Student: The target is a Vibrio DUF2787 domain-containing protein: MEVSDLVGTNTRQMSYYRHRQGLHPIEVQFKRESASSPWLVVFFASFSYTDDNSTTVEPELYFHLVNRWCYQPDVGSTDLSHPEVLELLSVWMKAFARHLSRNLFDDVQLTMVATFN

The starting minibinder is: EEEDPEEDENDPPRTKRIRRMIRKMLKRKTRKEATAPGLEYYAEEAGEDADDDESVEDDIKALMKALLRAAKKKGGKKYSAEAKALIDEMLAQ

Predicted structure:
Amino acid sequence: MEVSDLVGTNTRQMSYYRHRQGLHPIEVQFKRESASSPWLVVFFASFSYTDDNSTTVEPELYFHLVNRWCYQPDVGSTDLSHPEVLELLSVWMKAFARHLSRNLFDDVQLTMVATFN
Amino acid sequence: EEEDPEEDENDPPRTKRIRRMIRKMLKRKTRKEATAPGLEYYAEEAGEDADDDESVEDDIKALMKALLRAAKKKGGKKYSAEAKALIDEMLAQ
């Protein structure tokens, strides 16, 4: 029996929350169809404050890899198959990986998410 | 008019919450392009890697490894034995 099919990670630079300065927080979710299946990314999401008066961050960029759509604030929801969206995803992933390798996030947490019963 | 994918009902609760927030933001149209980073920003932040011709799948795999290594490093002793074993399993695939 599968105990958990979902795992989430949250990466933060705390100065962004304190001073609105620094890297925007990112959430990634992974899923596994079965214990013998590989883990796959469900989505990448980046968050930001939308204006100076906001008290919570909101999605600013969202790539749903399983359902193949992308959200961008000034464009809306688009199909992930568009070449321009794929280019954005590519450089976004490379930027994120580079930031991770340089240890720029000071808070990185992984959580096990309960599956549907 | 844009519509959400039909797969909403199968998504985990966190995914459903994010989609609701996105729908709300789309109706408000309050975000400005200047406040969210775009392609040029991420290309600059990616540096020399931006010019790599790696497949999307290879980029995802590299990012997963970088992310899981970071989580293991930063989380260290806070993780249960089960969570730590899970991270190692994910890194090994």

Where do they meet?

Tutor: Binder helix 1 lies against target Tyr62 and Trp69, and helix 2 against target Leu88 and Val91. Helices 3 and 4 cover a hydrophobic surface including target Phe30, Trp39, Met93 and Leu110. These complexes are models, so every binding outcome is a prediction, not a measurement.

Student: What does the first step, E2A with Y79F, do to the binder?

Tutor: It is predicted to be tolerated, leaving the baseline unchanged. Binder position 2 loses only fleeting contacts. Phe79 still rests on target Leu110, though without the hydroxyl it cannot hydrogen-bond to that backbone.

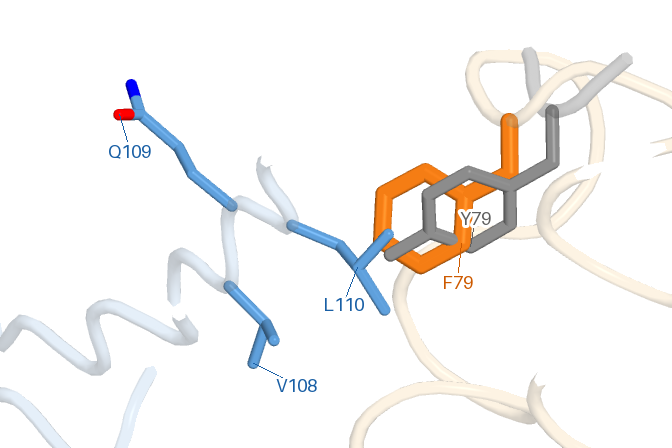
Y79F beside target Leu110, with the old side chain gray, the new orange and target residues blue. In every panel, a dashed line is a polar contact in that particular model; some don't hold up in repeat predictions, and the text doesn't count them.

Student: And E7D with K74M?

Tutor: The prediction is neutral, so neither is kept. Binder position 7 has no lasting partner either way. Met74 trades hydrogen bonds to target Asn103 and Phe105 for packing against Asp106 and Asp107.

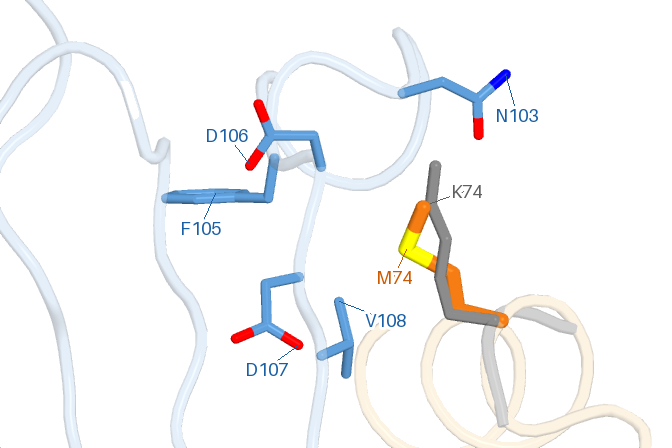
K74M near target Asn103, Asp106 and Val108.

Student: What about P37A with Y79Q?

Tutor: This pair is predicted to be advantageous and becomes the baseline. Ala37 lets go of target His24, while Gln79 keeps the bond to target Leu110 and adds contact with Gln109. The pose shifts, bringing binder Arg31 against target Thr78, His82 and Glu84. Neither replacement can be credited alone.

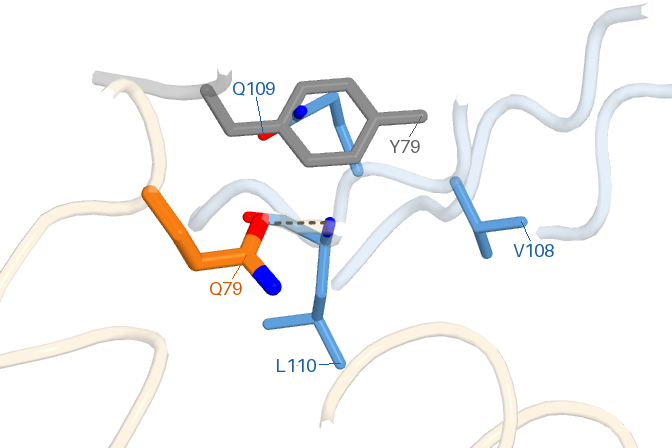
Y79Q beside target Gln109 and Leu110, with the old binder superimposed on the new pose.

Student: D59P with L63M?

Tutor: That is predicted to be damaging. Met63 keeps leucine's partners, but Pro59 loses aspartate's contacts with target Ser90, Met93 and Lys94. Proline may also distort helix 3.

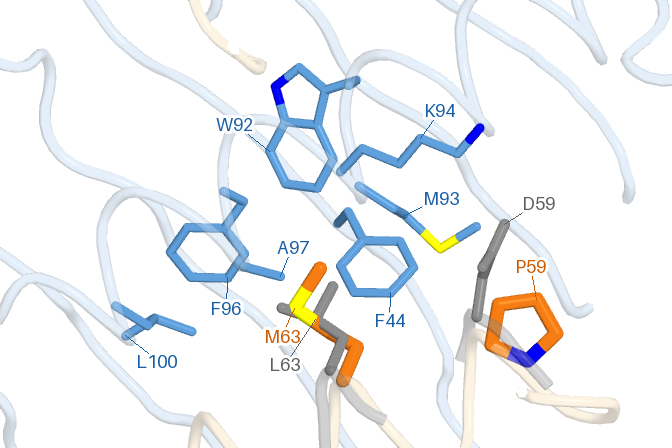
D59P and L63M near target Phe44, Met93 and Lys94.

Student: How do L63I and L67K fare?

Tutor: They are predicted to be severely damaging, and the binder cannot be placed reliably. Binder Leu67 normally nestles among target Val28, Phe30 and Leu100. Burying a charge there is the likely problem, although isoleucine's branching at 63 may contribute.

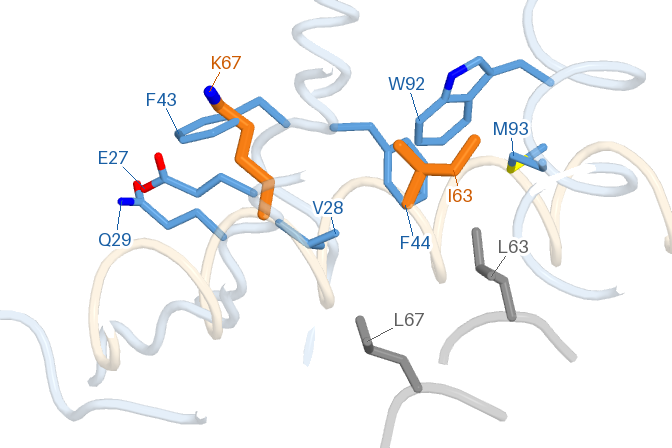
L63I and L67K laid onto the earlier pose, near target Val28, Phe44 and Met93.

Student: R28E with E89S?

Tutor: These are predicted to be tolerated but are not kept. Binder Arg28 has little contact to lose. Ser89 gives up the salt bridge to target Arg32, which therefore seems dispensable.

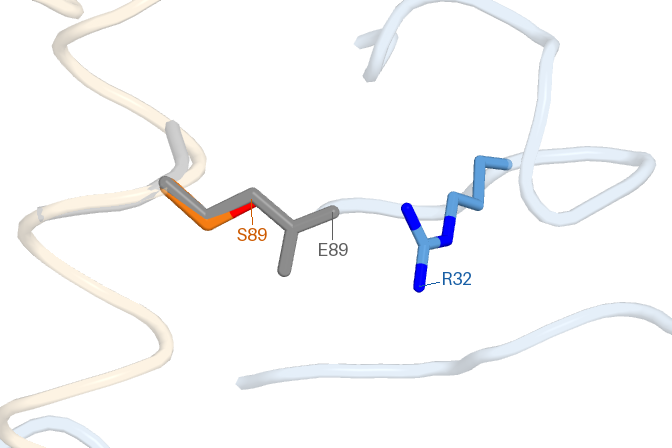
E89S opposite target Arg32.

Student: What happens with K29I and K78S?

Tutor: The step is predicted to be damaging. Ser78 gains a hydrogen bond to target Gln109, but binder residue 29 abandons its backbone bond with target Asp74 for contact with Trp92. The pose shifts and binder Arg31 loses partners, which may explain the cost.

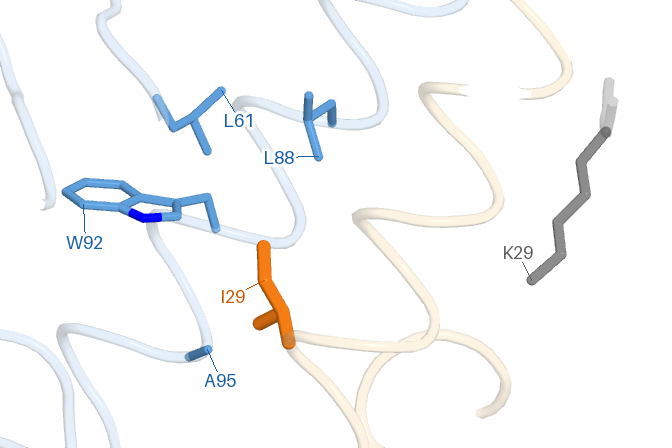
K29I near target Trp92, with the old binder aligned to the new pose.

Student: E89P with Q93I?

Tutor: Damaging, according to the prediction. The bridge to target Arg32 disappears, and Ile93 only grazes target Trp39, where glutamine packs. Since Ser89 loses that bridge harmlessly, proline straining helix 4 is a plausible cause.

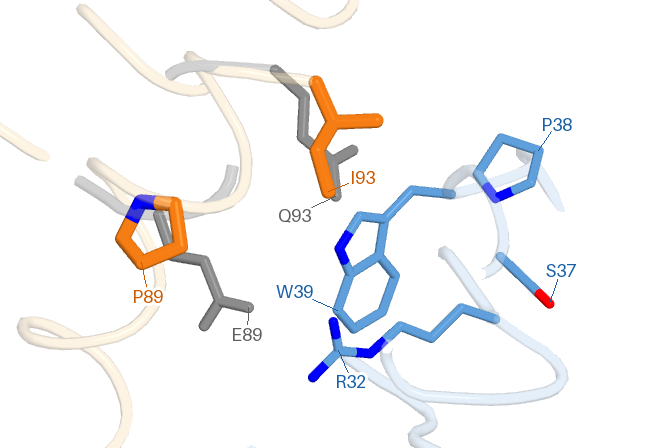
E89P and Q93I near target Arg32 and Trp39.

Student: And R31K with G38I?

Tutor: The pair is predicted to be damaging. Ile38 reaches target Glu60 and Leu61, but Lys31 loses arginine's contacts, including the hydrogen bond to target His82 and salt bridge to Glu84. Positive charge alone apparently cannot preserve them, though the bulk at 38 could also interfere.

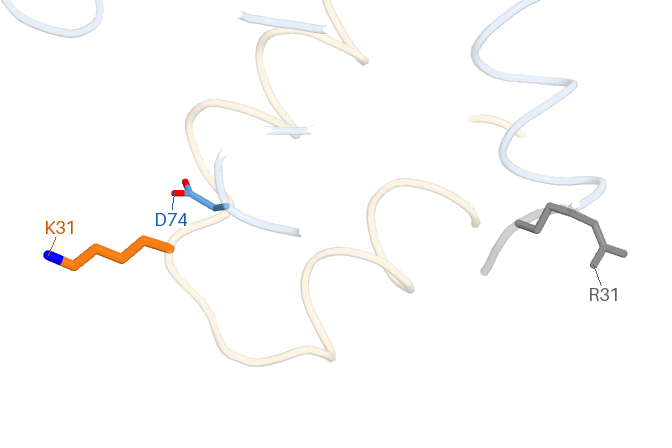
R31K near target Asp74, with the old binder aligned to the new pose.

Student: R31V with K32T?

Tutor: This too is predicted to be damaging. Both binder positions leave target Glu84, Val31 for target Leu88 and Thr32 for target Asp74. Binder Thr35 and Leu39 also lose contacts, suggesting that helix 2 sits less well.

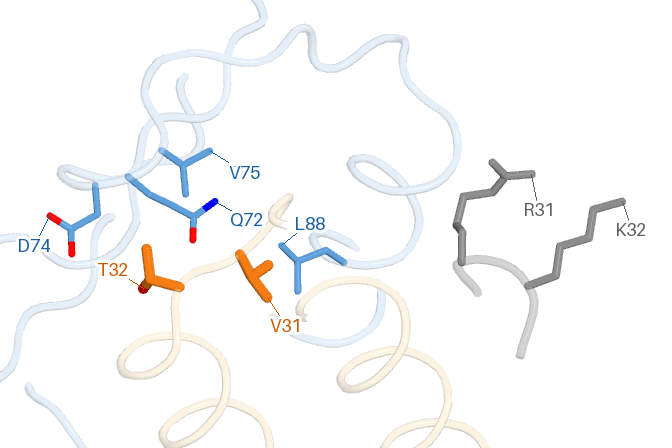
R31V and K32T near target Asp74 and Leu88, with the old binder aligned to the new pose.

Student: What about K29L with V56G?

Tutor: The predicted effect is damaging. Like Ile29, Leu29 moves from target Asp74 to Trp92 as the pose shifts and binder Arg31 loses partners. A hydrophobic residue here may encourage a poorer arrangement. Gly56 loses little contact but could loosen helix 3.

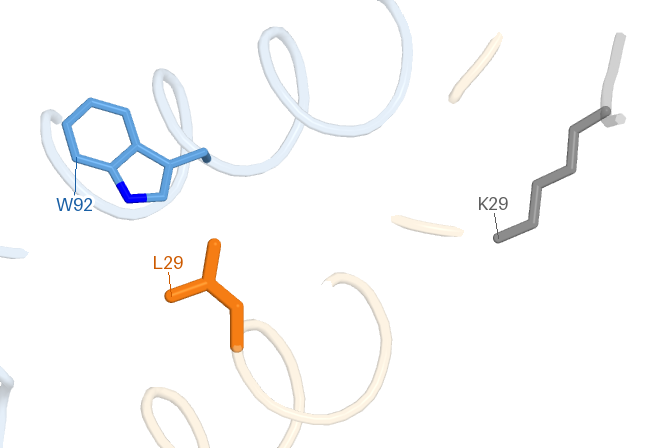
K29L beside target Trp92, with the old binder aligned to the new pose.

Student: K74Q with A83I?

Tutor: They are predicted to be tolerated, and the baseline stands. Gln74 adds hydrogen bonds to the target backbone at Phe105, Asp107 and Val108, and Ile83 settles against target Leu110. Binder Gly75 and Gln79 lose their own bonds nearby, perhaps cancelling the gain.

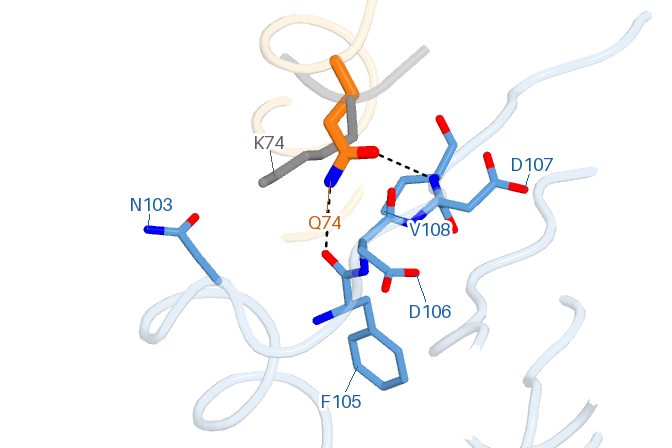
K74Q beside target Phe105, Asp107 and Val108.

Student: How about L39I with A66L?

Tutor: This step is predicted to be advantageous, and both replacements carry forward. Ile39 keeps target Glu87 and Leu88 but loses Val91. Leu66 presses against target Ala97 and Leu100, a patch alanine scarcely reaches, so fuller hydrophobic packing may be the benefit.

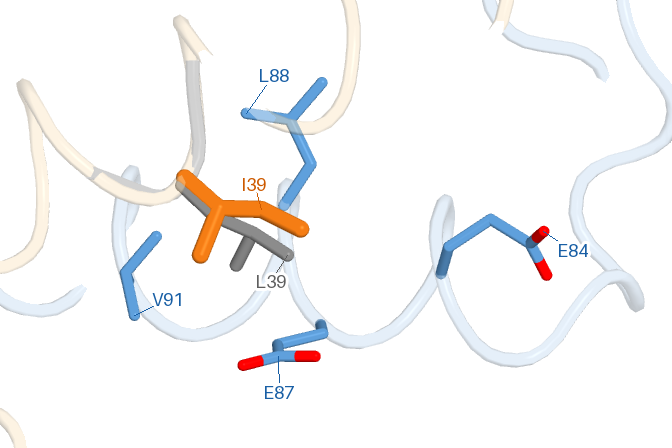
L39I among target Glu87, Leu88 and Val91.

Student: L68M with E89V?

Tutor: No real change is predicted, and neither stays. Met68 extends to target Phe30 and Leu110, where leucine only brushes the latter, while Val89 forfeits the bridge to target Arg32. Extra contact need not improve a design.

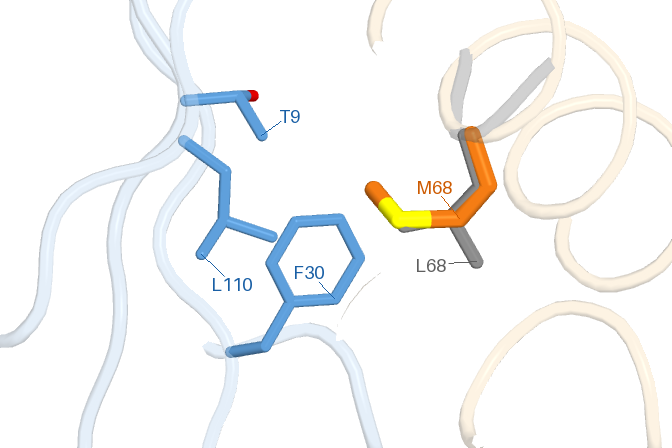
L68M near target Phe30 and Leu110.

Student: And D52S with D59V?

Tutor: The pair is predicted to be advantageous and becomes the baseline. Ser52 adds a side-chain hydrogen bond to its backbone bond with target Lys94. Val59 keeps target Met93 and also leans on Lys94, whose long hydrocarbon stem can suit a nonpolar neighbor. Either or both could be responsible.

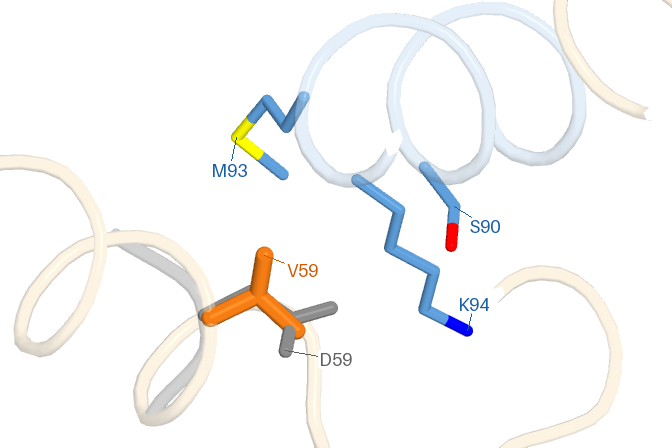
D59V beside target Met93 and Lys94.

Student: K27S with R28Y?

Tutor: They are predicted to be tolerated, without being adopted. Neither original binder residue holds the target steadily, and afterward Tyr28 merely skims target Val75.

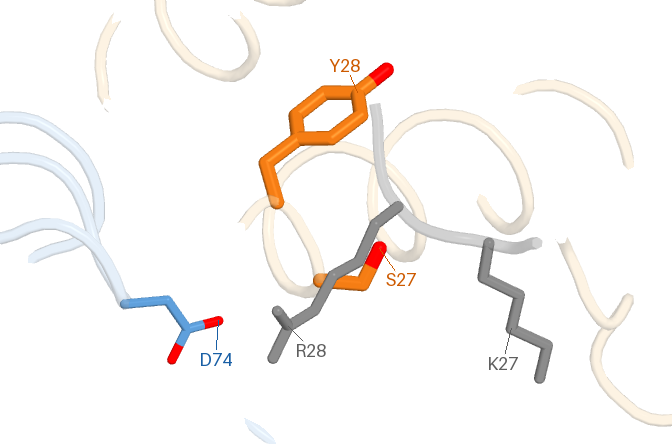
K27S and R28Y near target Asp74, with the old binder aligned to the new pose.

Student: What do R31I and M64F do?

Tutor: Their predicted effect is neutral, so the baseline holds. Phe64 retains target Phe30 and Trp39 but loses Val41. In this baseline binder Arg31 simply lies against target Val75 and Thr78, and isoleucine does likewise, so arginine appears replaceable here.

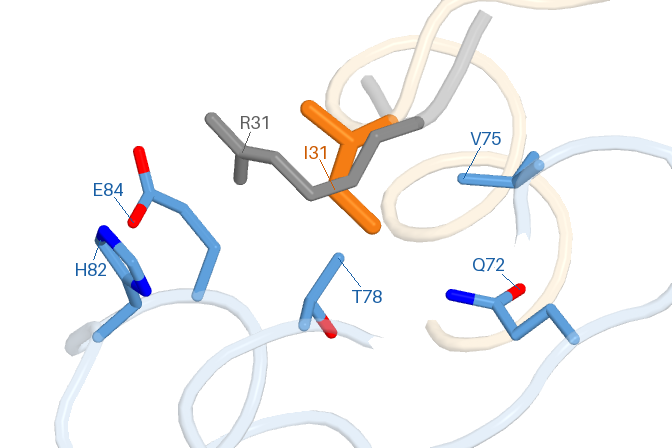
R31I near target Val75 and Thr78.

Student: I39L with A43L?

Tutor: This is predicted to be tolerated and is not kept. Leu39 still meets target Glu87 and Leu88, and Leu43 meets target Val91 as alanine does. That hints that Leu66 drives the earlier gain, although A43L prevents a clean comparison.

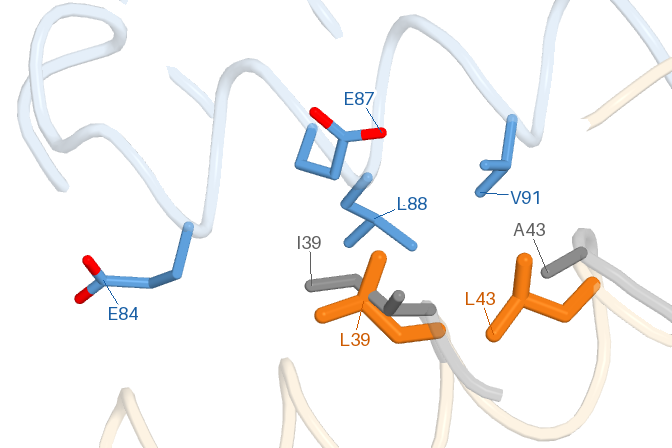
I39L and A43L along target Glu87, Leu88 and Val91.

Student: G38S with Q93A?

Tutor: The prediction is about level, and neither is adopted. Ser38 gains a hydrogen bond to target Gln72 and closer contact with Leu88, while Ala93 loses glutamine's hold on target Trp39.

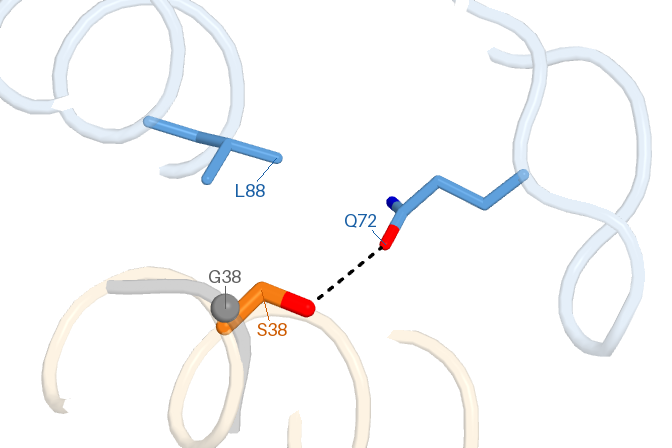
G38S beside target Gln72 and Leu88.

Student: Which design comes out best overall?

Tutor: The one carrying P37A, Y79Q, L39I, A66L, D52S and D59V. It has a confidently modeled interface and is predicted to bind far better than the start.

Its sequence is: EEEDPEEDENDPPRTKRIRRMIRKMLKRKTRKEATAAGIEYYAEEAGEDADSDESVEDVIKALMKLLLRAAKKKGGKKQSAEAKALIDEMLAQ

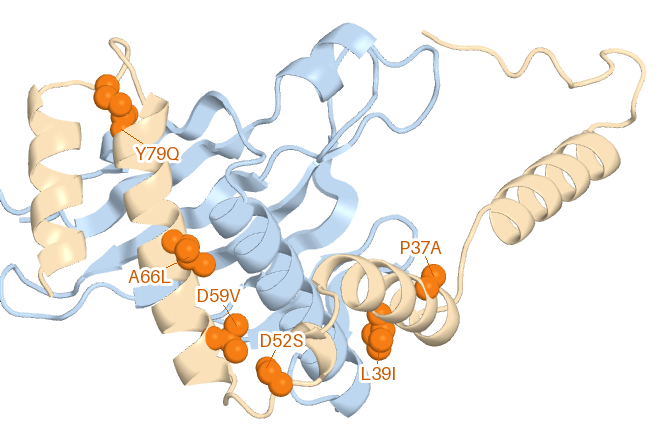
The final complex, with the target pale blue, the binder pale orange and side chains that differ from the start as orange spheres.

Student: So what does this target want from a binder?

Tutor: The predictions favor a hydrophobic face on helix 3. Binder Val59, Ile60, Leu63 and Leu66 follow the target helix from Met93 to Leu100, while binder Met64 and Leu67 cover the area around target Phe30. On one flank, binder Ile39 and aromatic Tyr42 meet target Leu88 and Trp92. On the other, nonpolar binder Leu86, Ile87 and Met90 cover target Trp39 and Leu110.

At the edges they favor neutral hydrogen-bonding residues, with binder Ser52 at target Lys94 and binder Gln79 at the backbone of target Leu110. Binder position 31 seems to need a side chain that stays against target Thr78, whereas the salt bridge from binder Glu89 looks optional.

Because the replacements come in pairs, the cautions are inferences: avoid a charge at binder position 67, proline within helices 3 and 4, and hydrophobic residues at binder position 29 that may shift the pose.